Mutating a helical minibinder against a DUF126 domain protein

The site on this DUF126 domain-containing protein from Phyllobacteriaceae combines a nonpolar helical surface with arginines and glutamates. A binder has to cover the hydrocarbon while accommodating charges of both signs.

Target sequence: MGEADITTRRIEARVLHAGKAQGEVLVLSEPLSFWGGFDPVTGKILDKHHPEAGVSVTGKIVVMPASRGSAGTPAGVAESIRLNTGPGAIILYRRDVNIAVGAIVACELYGHCMPVLVVSDENYGRFISGQPAQIDADGAISLSE

Starting binder: PSLLEVIIEMLKKFINILRQVIEFAMEEMEEAKEDGDGDDDDDIDETLEEFMEIMRDITVLFFKELREEIREHIEEEQ

Computed backbone of the complex, before any changes:
């Protein structure tokens, strides 16, 4: 038994869509639109008015308040998963049906199941961009320091 | 697999998608009722309208994917 990774912190989450992921945390200061705010070819935030414009979300454990809702959000999420340019996981402050549906569609159609989780207000503030994180199939979030 | 089997497997995937989406919609509608002010009907109507738009979008996506699966099957049978 190796040293328990003592700097690892576990955060409980509500699971909107189950999946496994591992990657760096990327905290977005504003919601991301998967319809036009994100380039599914490059994985970069396209909206020049977004504070994180030009930043890649590819493979990141994205933490954001919600999506910027639109009729095309589920399809945009699913497309990002199909192309392997989107987030490795999405952690939300509030439930978001559009993101969850996009993940459901991609999991069933393409076999790529991106976790979508909701955390409490208290735990939402514990995420820092750059932290390594791991998400287990049961929704447990492990943050490394 | 035959063309019929390909179509049936895709339809099973779509049914699974719909089941999960309907479960979300029911949970969303229940949450709207529990926030329970005098405008419960308006919140439920907004949730239902959003759900219908989502259902339309995923149906369009599904038929695009189904068409592609059928095309690929026919080409492989050639």
């Amino acid at each position: 038994m190796g040293e328990a990774d003592i700097t690892t912190r576990r955060i409980e989450a509500r699971v909107l869509h189950a999946g496994k992921a591992q990657g760096e945390v990327l905290v977005l200061s504003e919601p991301l639109s998967f319809w036009g705010g994100f380039d599914p070819v490059t994985g970069k935030i396209l909206d020049k008015h977004h504070p994180e414009a030009g930043v890649s979300v590819t493979g990141k454990i994205v933490v954001m308040p919600a999506s910027r809702g639109s009729a095309g959000t589920p399809a945009g999420v699913a497309e990002s998963i199909r192309l392997n340019t989107g987030p490795g996981a999405i952690i939300l402050y509030r439930r978001d049906v559009n993101i969850a549906v996009g993940a459901i569609v991609a999991c069933e159609l393409y076999g790529h199941c991106m976790p979508v989780l909701v955390v409490s207000d208290e735990n939402y503030g514990r995420f820092i961009s750059g932290q390594p994180a791991q998400i287990d199939a049961d929704g447990a979030i492990s943050l490394s320091e | 697999p035959s063309l019929l089997e390909v179509i049936i497997e895709m339809l099973k995937k779509f049914i699974n998608i719909l089941r999960q989406v309907i479960e979300f919609a029911m949970e969303e509608m229940e949450e709207a009722k529990e926030d329970g002010d005098g405008d419960d009907d308006d919140d439920i109507d907004e949730t239902l309208e959003e759900f219908m738009e989502i259902m339309r979008d995923i149906t369009v996506l599904f038929f695009k994917e189904l068409r592609e699966e059928i095309r690929e099957h026919i080409e492989e049978e050639q």

All structures and outcomes here are computed predictions, untested by experiment. Each round mutates the reference, the best binder so far, which is replaced only when a variant improves on it.

Round 1. Consider K13Y/N16D/E28D in the first helix. K13 grazes target E108 and L109, N16 rests against E108, and E28 meets target V97 and pairs with R95. Predicted affinity is sharply lowered. Y13 remains peripheral and D28 keeps the salt bridge, but D16 sets a negative charge beside E108, so repulsion is a plausible cause.

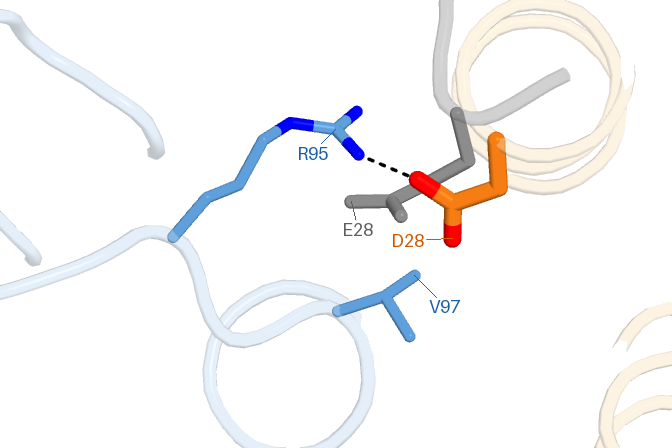
E28D near target R95 and V97, with the old side chain gray, the new one orange and target residues blue. These views use one predicted model apiece and draw its polar contacts as dashes; the discussion ignores those that don't recur across predictions.

Round 2. E27Q/E31R/F62R alters salt bridges from E27 to target R14 and from E31 to target R95, along with a light F62 contact to target L109. What this produces is much weaker predicted binding, in a shifted pose. Q27 disengages, R31 lies against the like-charged R14, and R62 meets L109. Losing acids beside the target's arginines probably hurts.

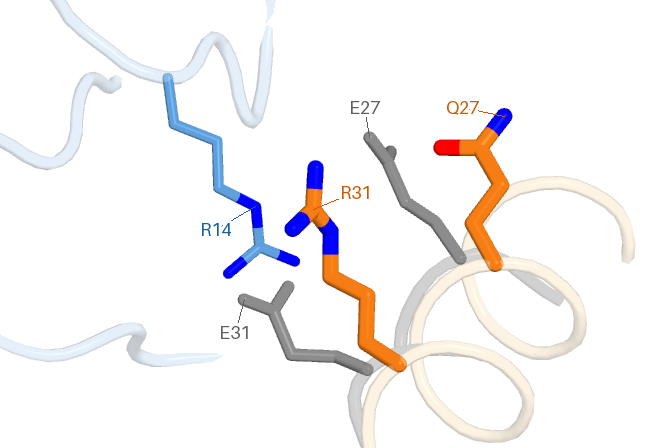
E31R and E27Q near target R14, with the old binder overlaid on the new pose.

Round 3. In E27W/E50Q/E65I, the original glutamates respectively pair with target R14, hydrogen-bond to target N98, and lie against target L109 and Y110, hydrogen-bonding to the latter. The binder ends up binding worse in the prediction. W27 and Q50 make only glancing contacts, and I65 retains just L109. The combined loss of polar interactions may be responsible.

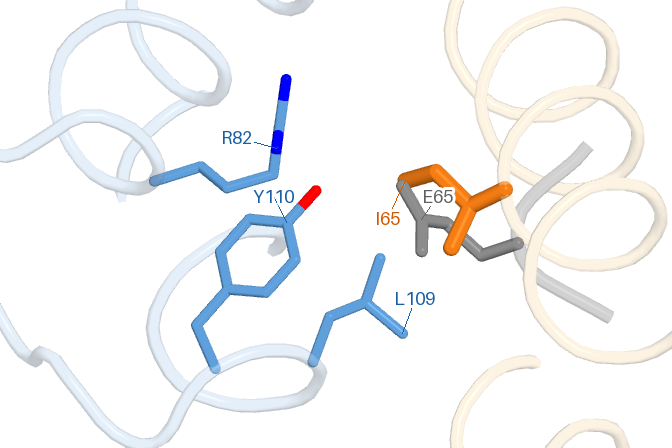
E65I near target R82, L109 and Y110.

Round 4. F24L/T47I/E53N changes F24, which sits against target L16, A100 and I104, and two second-helix residues: T47, with no stable contact, and E53, which skims target A71. The variant is predicted to bind better and becomes the reference. L24 touches the target only lightly, I47 and N53 make no lasting contact, and binder E28 loses its salt bridge. The contacts do not explain the gain.

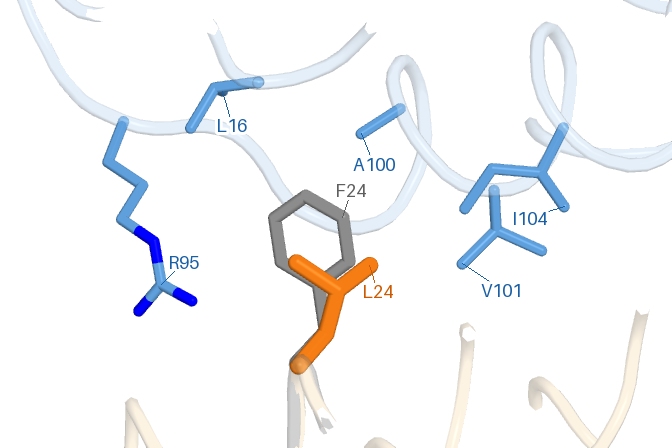
F24L near target L16, R95, A100, V101 and I104.

Round 5. Consider I17Y/E50K/D57N. I17 nestles among target I104, V105, E108 and L109, E50 bonds to target N98, and D57 brushes target A71 and G72. Predicted affinity falls steeply, and the binder docks differently. Y17 now lies by target P74, V97, N98 and V101, K50 by E108, and N57 on I104. Tyrosine may not fit the isoleucine's place, though the charge reversal could also contribute.

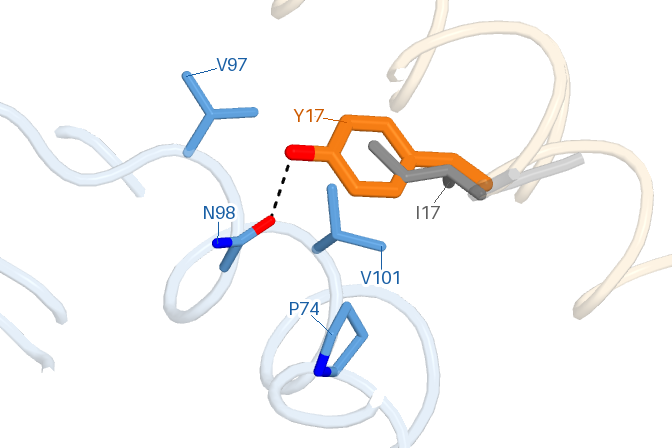
I17Y near target P74, V97, N98 and V101, with the old binder overlaid on the new pose.

Round 6. L24F/E28R/F51M involves L24, lightly touching target R95, A100, V101 and I104; E28, grazing R95 and target V97; and F51, resting on V97. The result is weaker predicted binding. F24 regains its earlier contacts, but R28 crowds the like-charged R95, M51 leaves the surface, and binder E50 loses its hydrogen bond. Repulsion and an uncovered V97 are both plausible costs.

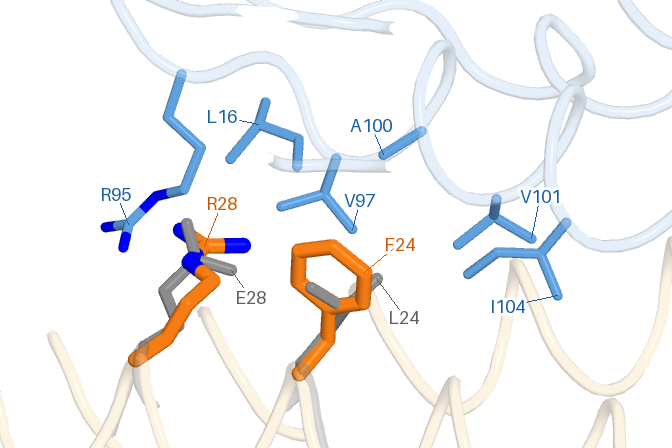
L24F and E28R near target L16, R95, V97, A100 and I104.

Round 7. M10L/L24M/E50Y replaces M10, at the fringe of target L109, the loosely engaged L24, and E50, the partner of target N98. The binder is expected to bind far worse. L10 stays marginal, M24 meets target V97 and A100, and Y50 touches V97 while still bonding to N98. Binder I58 loses target V105, hinting that the second helix seats less well.

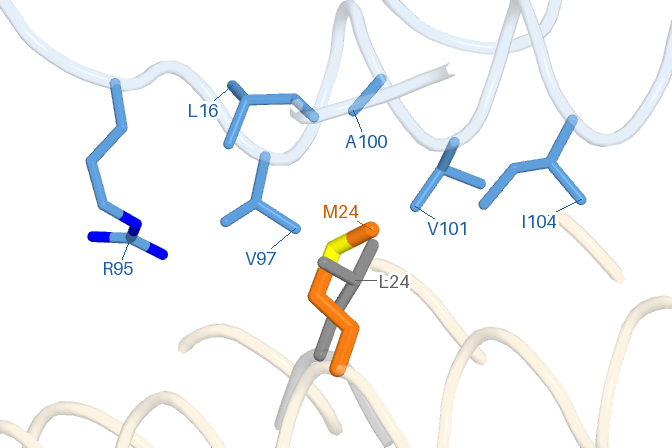
L24M near target V97 and A100.

Round 8. E31M/F51Q/E65D targets E31, now bridging to target R14 and R95; F51, on target V97; and E65, bonded to target Y110. The variant binds worse in the model. M31 touches R95 without a charge to pair, Q51 disengages, and the shorter D65 reaches target L109 and Y110 without the hydrogen bond. These losses apparently outweigh new nonpolar contacts elsewhere.

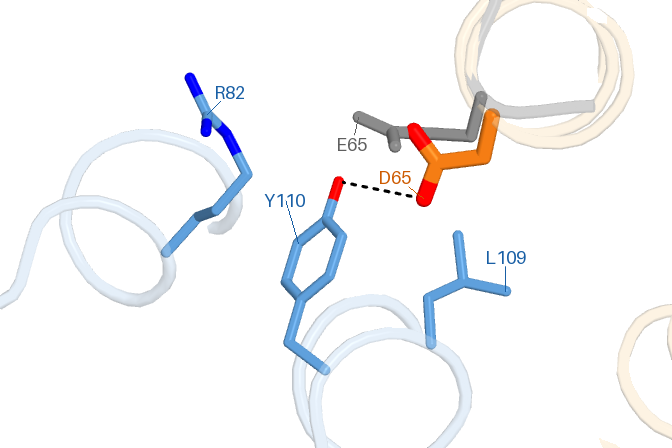
E65D near target R82, L109 and Y110.

Round 9. Consider E28D/D57Q/I58V. E28 skims target R95 and V97, D57 skims target A71 and G72, and I58 lies on target V105. Predicted affinity is essentially unchanged, and the reference stays. D28 pairs with R95, V58 keeps V105, and the longer Q57 reaches target G72 and P74 and hydrogen-bonds to the backbone of target A75. Polar interactions lost by binder Q20, E31 and E65 may offset these gains.

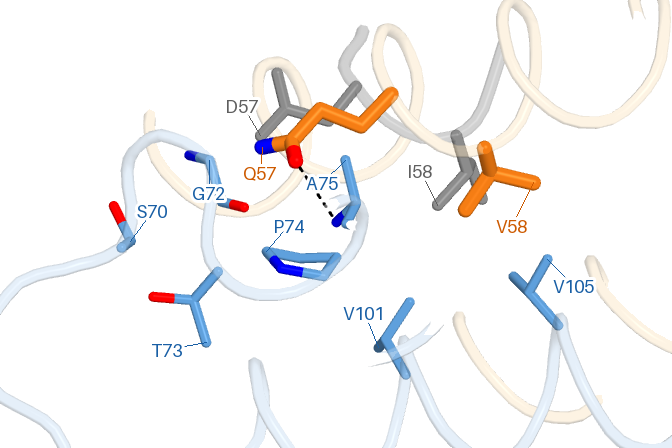
D57Q and I58V near target G72, P74, A75 and V105.

Round 10. L24F/E27F/I58L changes L24 and E27, both on the margin of target R95, and I58, which covers target V105. What follows is weaker computed binding. F24 meets target L16, V97 and A100, F27 leans on target R14, and L58 moves to target V101, while binder E65 loses target Y110. The added aromatic contact seems a poor substitute for an acid near the arginines.

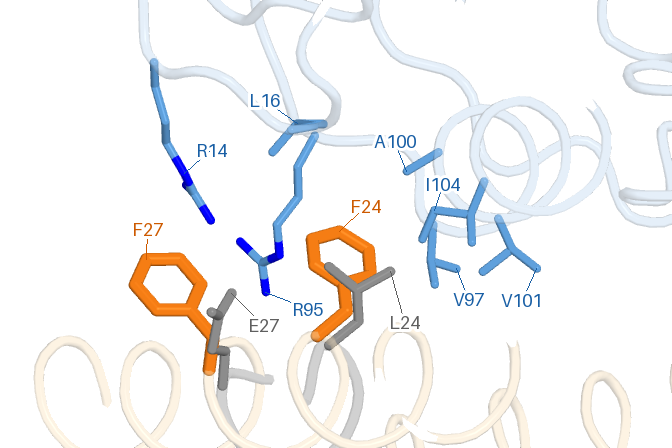
L24F and E27F near target R14, L16, V97 and A100.

Round 11. In I17L/E28N/E50V, I17 starts among target I104, V105, E108 and L109, E28 close to target R95, and E50 bonded to target N98. The binder ends up with much poorer predicted binding. L17 keeps the same neighbors, N28 hydrogen-bonds to R95, and V50 only grazes target V97. Leucine's different branching or the removal of two acids could matter, but the contacts do not settle which.

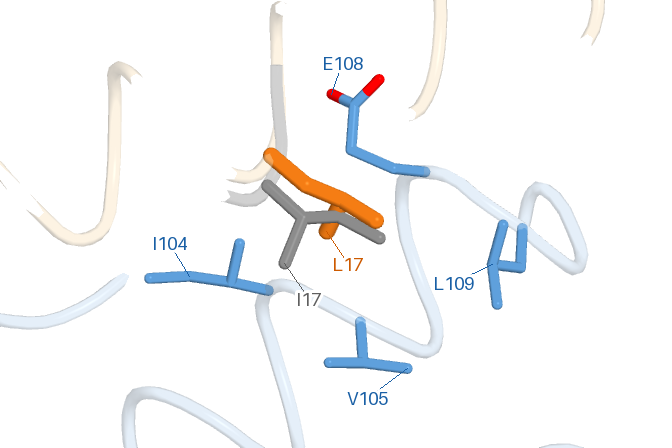
I17L near target I104, V105, E108 and L109.

Round 12. A25I/D57Q/K64R changes A25 and K64, neither in stable contact, and D57, which brushes target A71 and G72. The variant is predicted to bind better and becomes the reference. I25 grazes target V97, Q57 again engages target G72, P74 and the A75 backbone, and R64 forms a salt bridge with target E79 despite nearby R82. These polar links probably help, although D57Q brings no net gain alongside the other mutations of round 9.

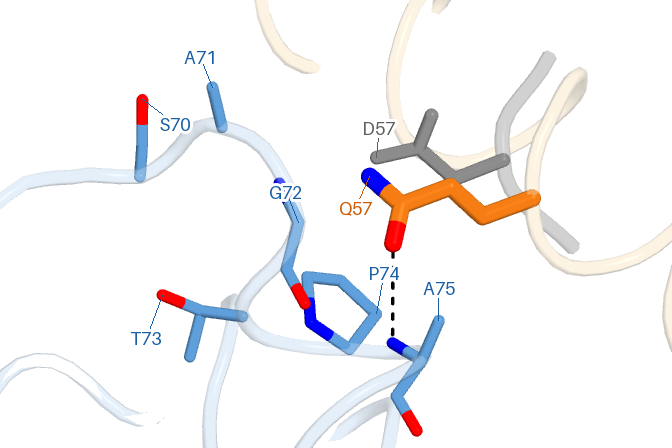
D57Q near target A71, G72, P74 and A75.

Round 13. Consider E9D/V21T/E50N. E9 has no lasting contact, V21 rests on target V101, and E50 bonds to target N98. Predicted affinity stays about level, so the reference is retained. D9 remains off the interface, the valine-shaped T21 keeps V101, and N50 merely brushes N98. That hydrogen bond therefore looks dispensable here, and its loss is a doubtful explanation for earlier declines.

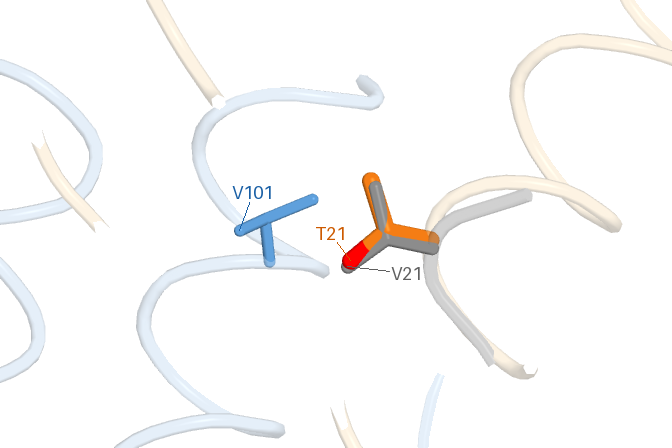
V21T near target V101.

Round 14. E27Y/I54T/R64L replaces E27, now paired with target R95; I54, on target V101; and R64, paired with target E79. This produces weaker predicted binding. Y27 lies against target R14 and R95, T54 keeps V101, and L64 disengages. Removing the salt bridges is the likely cost, even though binder E28 takes over R95.

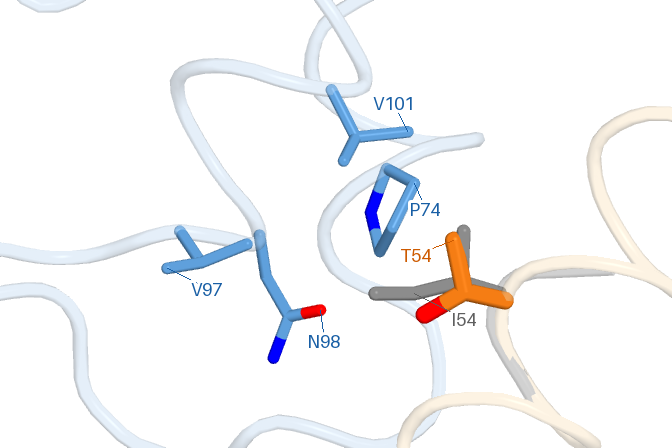
I54T near target P74, V97, N98 and V101.

Round 15. As for K13D/E50Q/R64Q, K13 borders target E108 and L109, E50 bonds to target N98, and R64 pairs with target E79. The binder is expected to bind far worse. D13 brings like charge close to E108, Q50 only skims N98, and Q64 makes no stable contact. Repulsion resembling that of round 1 probably compounds the lost salt bridge.

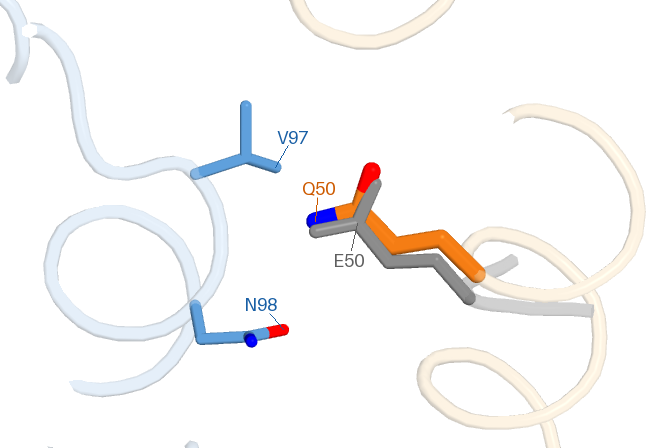
E50Q near target V97 and N98.

Round 16. I17Q/Q57I/E65N alters I17, set in the patch around target V105 and L109; Q57, bonded to the target A75 backbone; and E65, against target L109 and Y110. The variant binds much worse in the prediction. Q17 loses L109, I57 touches target P74 and A75 but cannot donate a side-chain hydrogen bond, and N65 loses Y110. Both nonpolar fit and polar pairing appear to suffer.

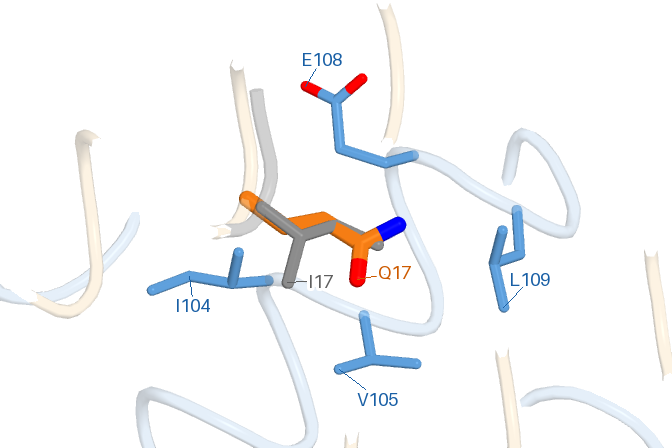
I17Q near target I104, V105, E108 and L109.

Round 17. Consider I17L/L24M/L61F. I17 contacts target I104, V105, E108 and L109; L24 touches target V97 and bonds through its backbone to target R95; and L61 covers target A75 and V105. Predicted affinity is greatly lowered. M24 adds target A100 and F61 spreads to target A78, L109 and Y110, but L17 loses I104 and L109. Extra bulk apparently cannot compensate for a poorer fit at position 17.

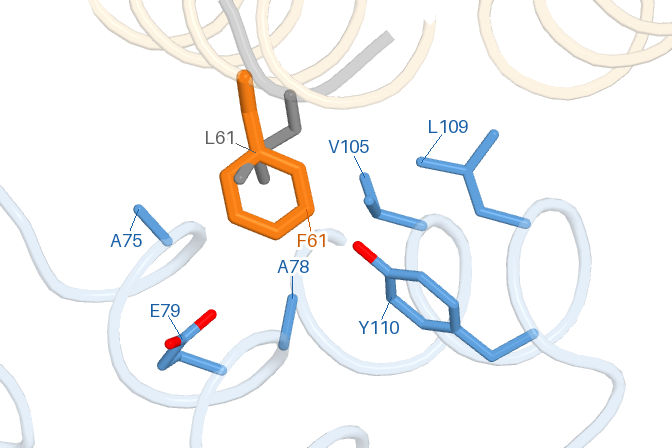
L61F near target A75, A78, V105, L109 and Y110.

Round 18. I17E/L24F/E27Y changes I17, in its largely nonpolar patch; L24, on target V97; and E27, paired with target R95. The outcome is far weaker predicted binding. E17 retains only target V105 and E108, F24 adds target A100 and I104 but loses the backbone bond, and Y27 hydrogen-bonds to target R14. Placing a carboxylate against hydrocarbon and another acid is probably costly.

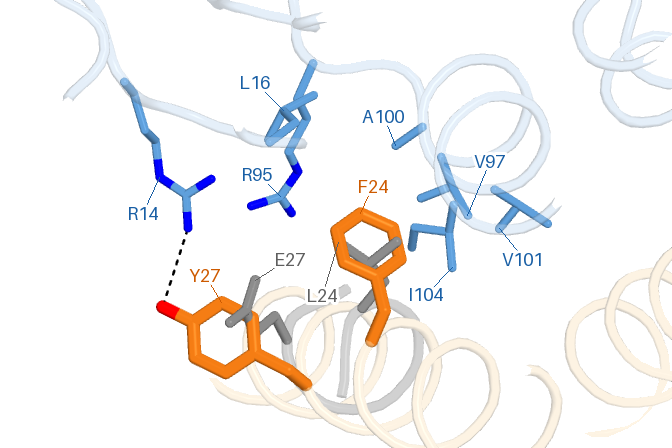
L24F and E27Y near target R14, R95, V97, A100 and I104.

The best design is the round 12 variant, carrying F24L/A25I/T47I/E53N/D57Q/K64R. It has a confidently modelled interface and is predicted to bind far better than the starting binder.

Final binder: PSLLEVIIEMLKKFINILRQVIELIMEEMEEAKEDGDGDDDDDIDEILEEFMNIMRQITVLFFRELREEIREHIEEEQ

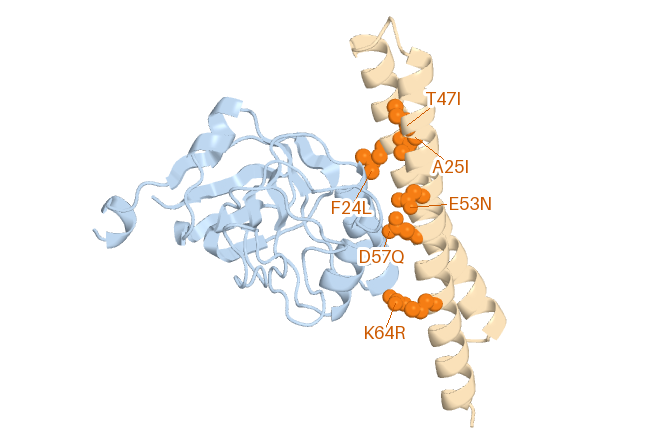
The final complex, with the target pale blue, the binder pale orange and side chains that differ from the start as orange spheres.

Because mutations come in groups, preferences at single positions are inferences. The predictions favor an aliphatic center: binder I17 against target I104, V105 and L109; V21, I54 and I58 around target V101; L24 on target V97; and L61 on target A75 and V105. Every variant replacing I17 is predicted to bind far worse, even with leucine, whereas threonine at 21 and valine at 58 appear tolerated.

Around that center, the predictions favor binder glutamates at 27 and 31 facing target R95 and R14, glutamine at 57 reaching the target A75 backbone, arginine at 64 opposite target E79, and glutamate at 65 along target L109 and Y110. Binder position 50 accepts asparagine as well as glutamate. The features to avoid are acids at binder positions 13, 16 or 17 near target E108, arginines at 28 or 31 near the target's own, and larger side chains at 24, 27 or 61, whose added contacts bring no predicted gain.